The surface we are looking at belongs to a plasmid stabilization system protein from Planctomycetota. The patch that the binder covers has a helical side, where charged side chains alternate with hydrophobic ones and threonines, and beside it a stretch of strands and loops.

Here is the target: MAEVVYAPEADDDLESIVGYIARDKPTAAREWLLKLRETCETIATQSGVGEERKGFGIPGCSSFSVGQYVVFFRPIEGGIEVSRVIHGSRDM

And here is our starting design, a minibinder of 66 residues: NRSRRSRNRELVAAIEAVLAATPEQLEELRRRAEDDPILELAVDMADYFSPEELRQQARNYEKMNQ

In silico complex, binder last:
Amino acid sequence: MAEVVYAPEADDDLESIVGYIARDKPTAAREWLLKLRETCETIATQSGVGEERKGFGIPGCSSFSVGQYVVFFRPIEGGIEVSRVIHGSRDM
Amino acid sequence: NRSRRSRNRELVAAIEAVLAATPEQLEELRRRAEDDPILELAVDMADYFSPEELRQQARNYEKMNQ
């Protein structure tokens, strides 16, 4: 069974983002998080999904988007590790 | 996994609708998104990502359904 591991920084990112969205749109925050977790679990079972991200100092890093946010992840033994979840601003 | 695959197909369709939308059509999609969480994700992506990035995300979600 494939695993999804969230780095401590990614956990912090998720808590901040969910809190931010839920201030005005609690249902949207819940659906966003559900979609994010569902997508990570799917990607952990499949290869070649996502966008390769070089230049961020994270070897083997890839990304995909859920709404306004970009999820950064890398392969690990038996699944993936999510390293960060960042707003899709241009200054990334 | 009908519900996951169905949600991914719905999201892909929403992204494609956003990509094809005129400004008037996009405004209608934004109104509908108030009551449709999947459509809201697609509309939100359009605010921050280029058309090329949106097409790539649609391909990513389609690949997940294979």
């Amino acid at each position: 069974m494939a695993e999804v591991v969230y780095a401590p920084e990614a956990d912090d990112d998720l808590e901040s983002i969910v809190g931010y969205i839920a201030r005005d749109k609690p249902t949207a925050a819940r659906e966003w998080l559900l979609k994010l977790r569902e997508t990570c679990e799917t990607i952990a079972t499949q290869s070649g999904v996502g966008e390769e991200r070089k230049g961020f100092g994270i070897p083997g890093c890839s990304s995909f988007s859920v709404g306004q946010y970009v999820v950064f992840f890398r392969p690990i033994e038996g699944g993936i590790e999510v390293s960060r979840v960042i707003h899709g601003s241009r200054d990334m | 996994n009908r519900s996951r695959r169905s949600r991914n197909r719905e999201l892909v369709a929403a992204i494609e609708a956003v990509l094809a939308a005129t400004p008037e059509q996009l405004e209608e999609l934004r109104r509908r998104a108030e009551d449709d969480p999947i459509l809201e994700l697609a509309v939100d992506m359009a605010d921050y990502f280029s058309p090329e990035e949106l097409r790539q995300q649609a391909r990513n979600y389609e690949k997940m359904n294979q």

Every structure and outcome here is computed, so the verdicts reflect predicted interfaces and not measured affinities. The starting design has no reliable predicted position on the target. Each round alters the best design so far and is compared with it.

## Round 1: K63A

We begin with K63A, in the binder's fourth helix, and it ranks higher. The binder now settles into a definite position, with A63 just brushing the target's Q46. So light a contact hardly explains the gain, though removing a long, charged side chain may let this helix approach more easily. We keep K63A.

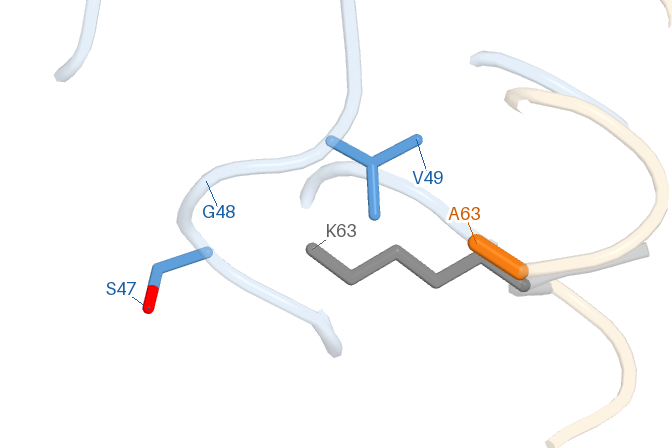
K63A is shown near target S47, G48 and V49, with the old side chain gray, the new one orange and the target's residues blue. Dashes in these pictures mark polar contacts in a single prediction; only those that persist from model to model count as bonds in the text.

## Round 2: R7Y

R7Y, in the binder's first helix, is predicted to be very harmful. The arginine forms a salt bridge with E38 on the target's helical side, and with tyrosine the binder can no longer be placed reliably. Tyrosine has no positive charge to offer the glutamate, which is the likely problem. R7 stays.

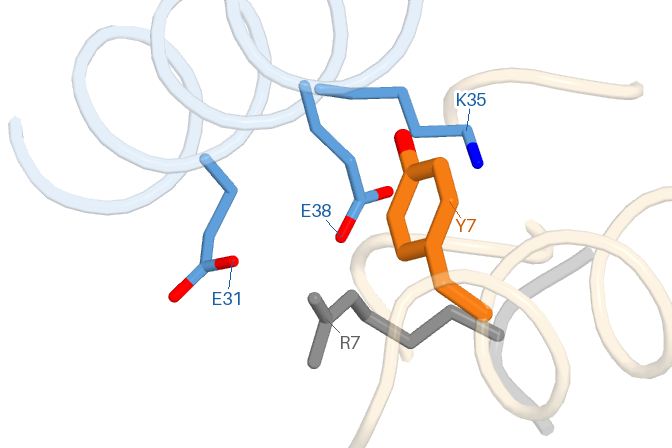
R7Y, overlaid on the earlier pose, appears with target E31, K35 and E38.

## Round 3: E53Y

Next comes E53Y in the fourth helix, which ranks far lower. The binder's glutamate only grazes the target's M92, yet the tyrosine variant has no dependable bound arrangement. That faint contact does not account for so large a drop. We stay with E53.

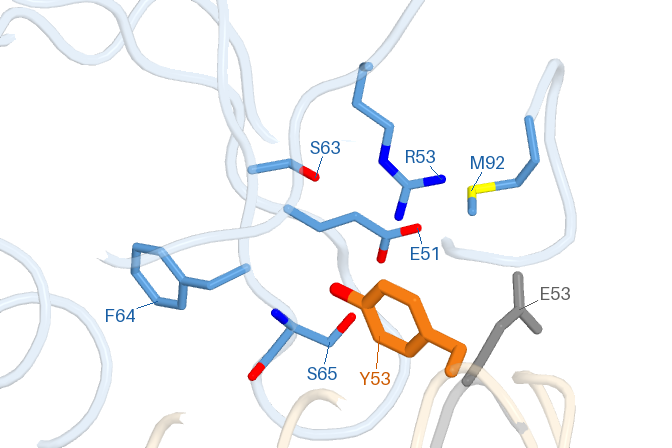
E53Y is laid onto the earlier pose among target E51, R53, S63, F64, S65 and M92.

## Round 4: Q57N

One turn along the same helix, Q57N is expected to give a weaker binder. The glutamine rests against the target's strand residues F64 and S65 and hydrogen bonds to the S65 backbone. With asparagine, the placement becomes uncertain. The amide is still there, but on a stalk one carbon shorter it may reach the strand less comfortably.

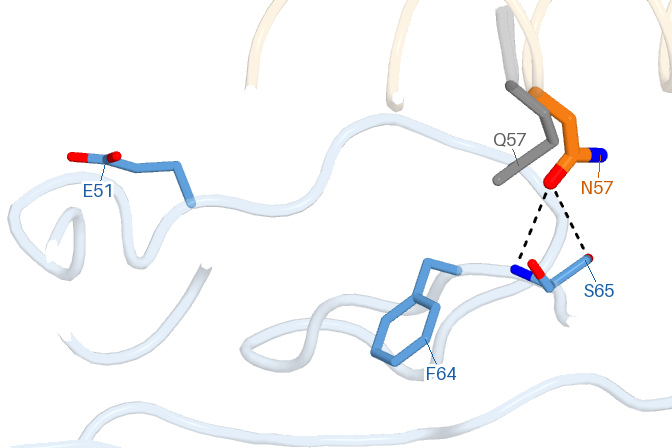
Q57N is seen beside target E51, F64 and S65.

## Round 5: R7N+Y61H

Now we alter the first and fourth helices together with R7N+Y61H, and the design ranks far lower. Beforehand, R7 pairs with the target's E38, while Y61 lies against target K35 and T39 and hydrogen bonds to the S65 backbone. Afterwards, no trustworthy complex emerges. Asparagine lacks the charge and histidine lacks tyrosine's reach, so either or both could be responsible.

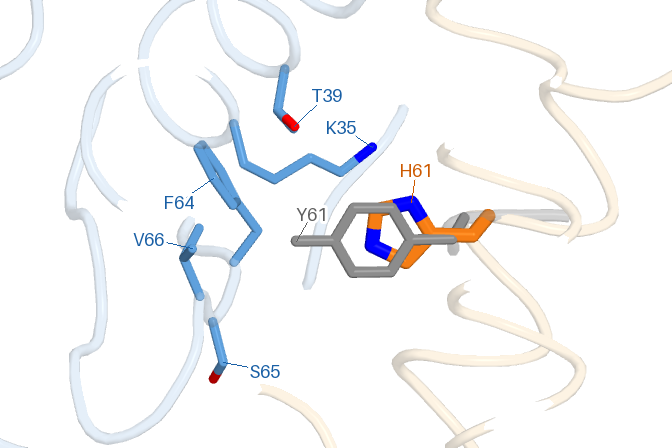
Y61H, superimposed on the earlier pose, is shown with target K35, T39, F64, S65 and V66.

## Round 6: L11F+P37A

L11F+P37A, in the first and third helices, ranks far higher. Where leucine only skims the target's K35, phenylalanine packs against it, plausibly along the lysine's hydrocarbon stem. Alanine sits against target E31 just as proline does, and is generally easier for a helix to accommodate.

The interface also shifts elsewhere. Binder R4 gains a salt bridge to target E41, and binder R7 and I38 come to rest on target L34 and E31, respectively. Meanwhile, binder Y48 leaves target S89 and binder F49 leaves target Q68. We cannot divide the credit between the two changes, and both go forward.

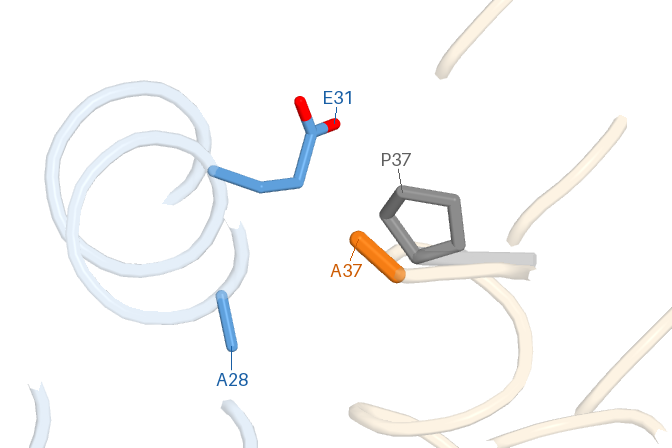
P37A appears next to target A28 and E31.

## Round 7: F49M+M64H

F49M+M64H, affecting the loop before the fourth helix and that helix's far end, is expected to make a much weaker binder. F49 lies on the target's S65 and V70. M64 lies on target T39 and T42, and its backbone hydrogen bonds to Q46. The variant finds no convincing position, and this round alone cannot tell us which change is to blame. We set the pair aside.

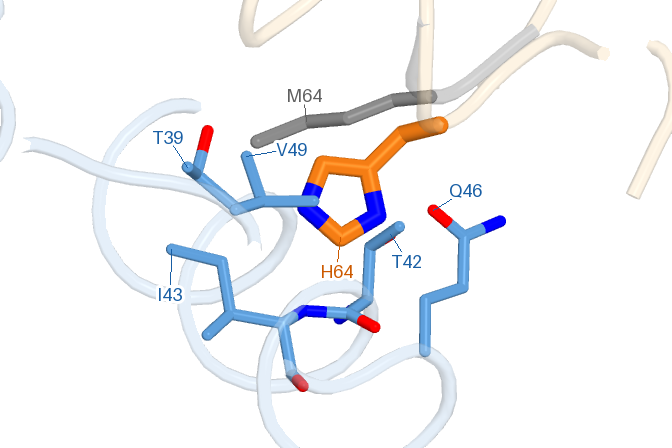
M64H is overlaid on the earlier pose near target T39, T42, I43, Q46 and V49.

## Round 8: Q57N

Q57N returns, now on the design carrying F11 and A37, and it ranks far lower. This time we can inspect the modelled complex. Asparagine preserves the hydrogen bond to the backbone of target S65 but loses glutamine's packing against that residue. Both attempts suggest that the length of this side chain matters as well as its amide.

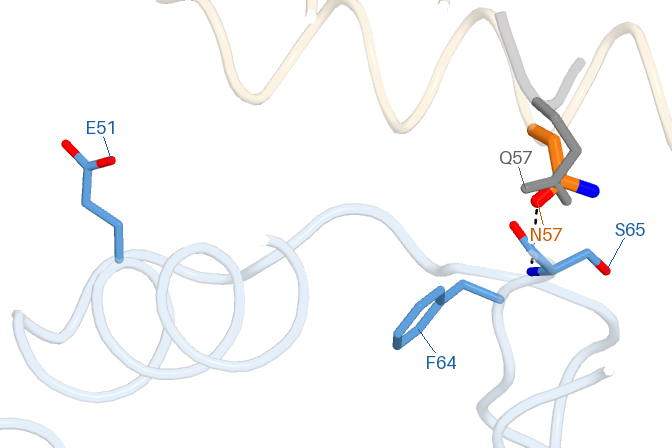
Q57N is drawn with target E51, F64 and S65.

## Round 9: L41F

In the third helix, L41F is predicted to be very harmful. The leucine nestles among the target's W32, K35 and V66, where the helical side meets a strand. With phenylalanine, the binder's position is in doubt. Both residues are hydrophobic, so the likely issue is shape, with a broad, rigid ring fitting poorly into this space.

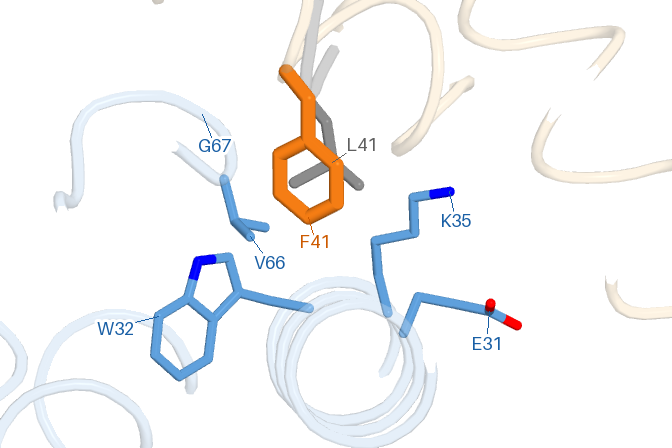
L41F is shown among target E31, W32, K35, V66 and G67.

## Round 10: A37R

A37R, a turn earlier in that helix, ranks far lower. Alanine sits against the target's E31, so we might imagine arginine making a salt bridge there, but no reliable complex is predicted. Alanine and proline both fit here and both are compact, which suggests that there is too little room for arginine.

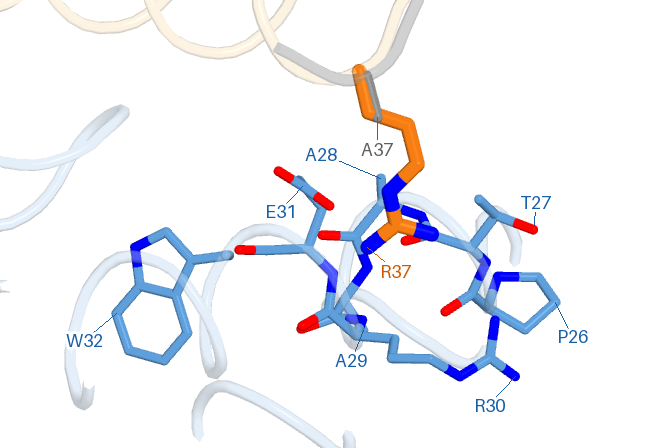
A37R, placed on the earlier pose, is shown with target residues P26 through W32.

## Round 11: D44V

With D44V, also in the third helix, we get what is expected to be a much weaker binder. The aspartate lies against the target's loop residues G67 and Q68, and valine leaves the docking unresolved. A branched, nonpolar side chain may suit this polar loop badly, and valine is also a poor helix former.

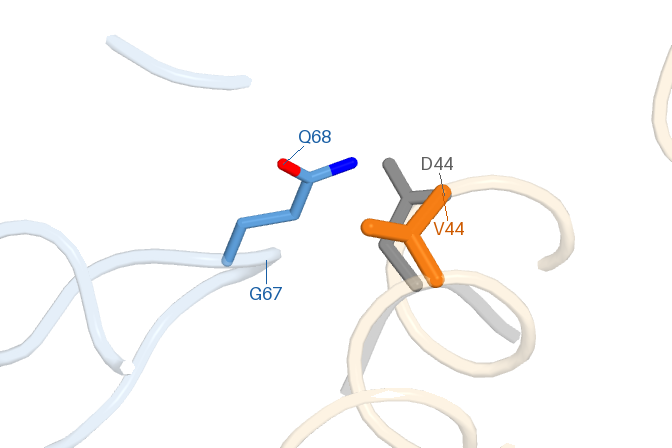
D44V is laid onto the earlier pose beside target G67 and Q68.

## Round 12: E40D

Staying in the third helix, E40D ranks far lower. The glutamate makes a salt bridge with K25 in a target loop, whereas the aspartate variant cannot be positioned with any certainty. Since the charge is unchanged, we can infer that the extra carbon may be needed to reach the lysine.

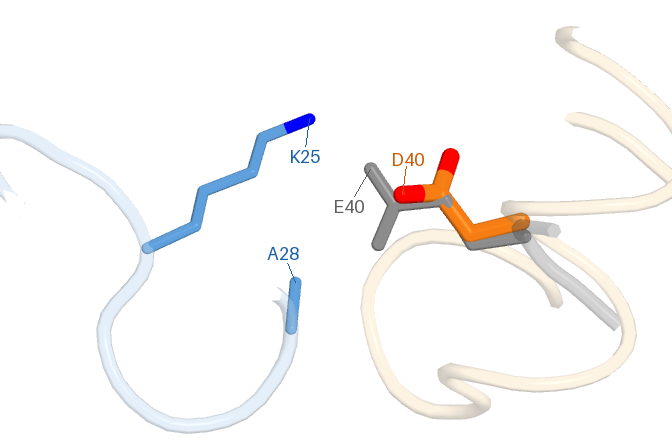
E40D, overlaid on the earlier pose, appears with target K25 and A28.

## Round 13: M64T

M64T, near the end of the fourth helix, is predicted to be strongly harmful. Methionine stretches across the target's T39 and T42, with its backbone bonded to Q46, and threonine yields no settled complex. A short, branched residue probably cannot cover the same surface, and it may also loosen the helix.

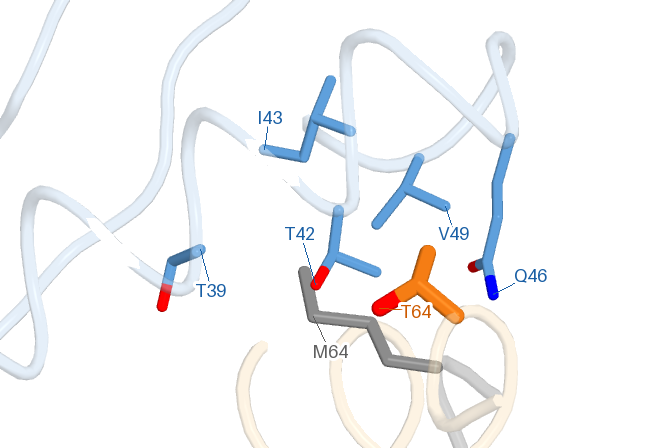
M64T is superimposed on the earlier pose with target T39, T42, I43, Q46 and V49.

## Round 14: F11N

Back in the first helix, F11N ranks far lower. The ring that lies on the target's K35 is gone, and so is any clear placement of the binder. Of the three residues we have seen here, small, polar asparagine offers the least hydrophobic surface to the lysine's stem, which may explain the result.

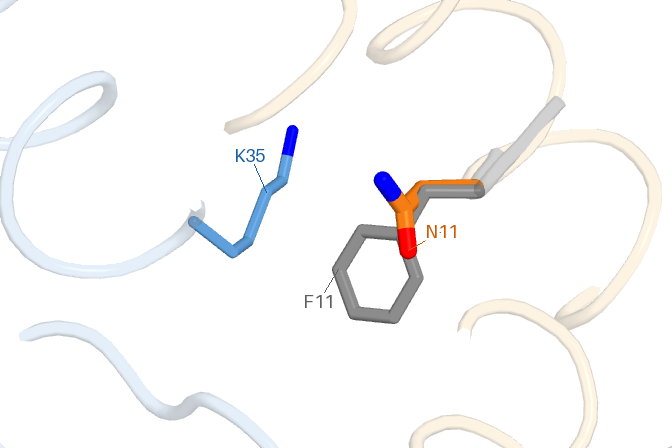
F11N, set on the earlier pose, is shown beside target K35.

## Round 15: F49R+Y61L

F49R+Y61L, in the loop and the fourth helix, is expected to give a far weaker binder. F49 contacts the target's S65 and V70, while Y61 spans from target K35 and T39 to the S65 backbone. The variant has no dependable binding position. Arginine puts a charge near a valine, and leucine's side chain cannot hydrogen bond, but we cannot separate these possible causes.

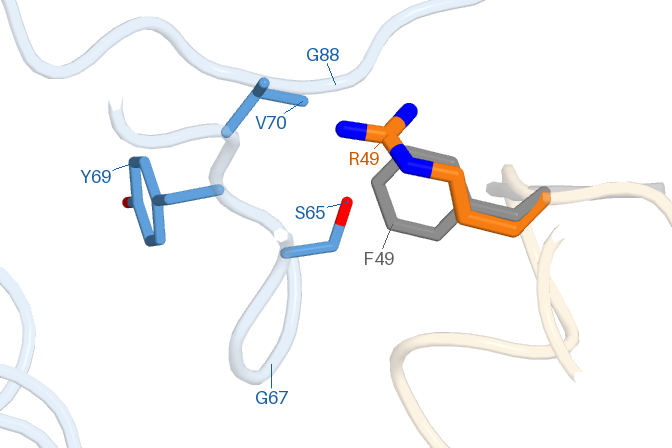
F49R is overlaid on the earlier pose near target S65, G67, Y69, V70 and G88.

## Round 16: F49M

The loop change F49M, made alone on the design from round 6, is predicted to be helpful. Methionine stays against the target's S65 and gives up V70, so the gains appear among its neighbours. Binder M45 now meets target V66, and binder Y48 trades its contact with target H87 for hydrogen bonds to the backbones of G67 and Y69.

A flexible side chain may be letting the third helix settle more closely. The result also points to M64H as the likely trouble in round 7. We keep F49M.

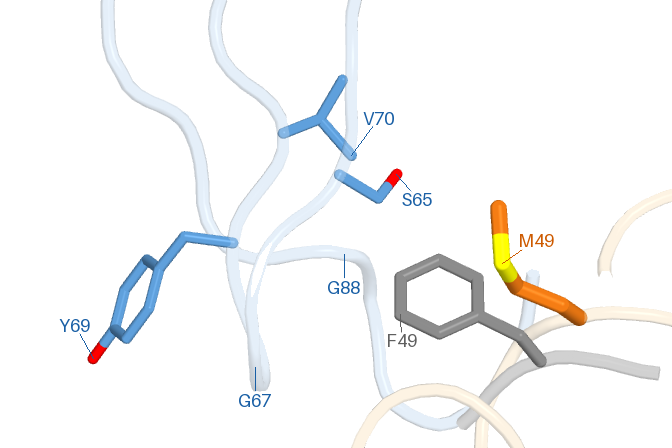
F49M is seen with target S65, G67, Y69, V70 and G88.

## Round 17: M49Y

At the same loop position, M49Y ranks far lower. Tyrosine still rests on the target's S65, but binder M45 loses target V66, and binder Y48 loses its hydrogen bonds to the G67 and Y69 backbones. These are the very contacts that arrive with methionine, supporting the idea that a rigid ring here hinders its neighbours. M49 stays.

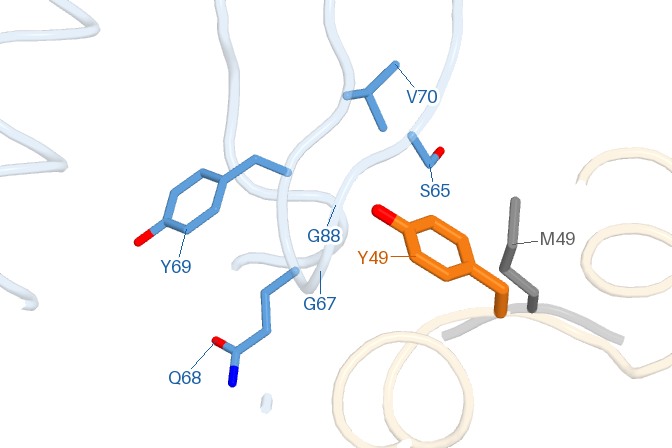
M49Y is shown with target S65, G67, Q68, Y69, V70 and G88.

## What this target wants

The best design overall comes from round 16 and carries L11F+P37A+F49M+K63A. It ranks far higher than the start, and its interface is predicted with confidence.

Here is its sequence: NRSRRSRNREFVAAIEAVLAATPEQLEELRRRAEDDAILELAVDMADYMSPEELRQQARNYEAMNQ

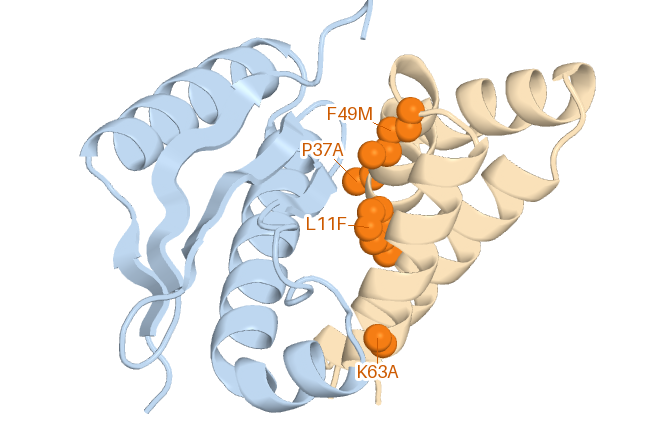
The whole final complex is shown with the target pale blue, the binder pale orange and the side chains that differ from the start as orange spheres.

At the target's charged residues, the predictions favor long side chains of opposite charge: binder R7 for target E38 and binder E40 for target K25. Binder R4 pairs with target E41 too, although no round tests it. Around the target's K35 they favor hydrophobic cover of particular shapes, with a ring at binder position 11 and leucine at 41. Binder Y61 joins that cover and reaches the S65 backbone, though we only see it replaced alongside other changes. Farther along the helical side, methionine at binder position 64 suits target T39, T42 and I43.

Along the target's strands and loops, the predictions favor hydrogen bonds to the backbone, including those from binder Q57 and Y48, supported by flexible M49 and polar D44. They also favor a compact residue at binder position 37, alanine over lysine at 63, and glutamate over tyrosine at 53.

The changes to avoid in the binder, on these predictions, are removing the charge at 7, shortening the side chains at 40, 57 or 64, putting a small polar residue at 11 or valine at 44, adding bulk at 37 or 41, and restoring an aromatic ring at 49.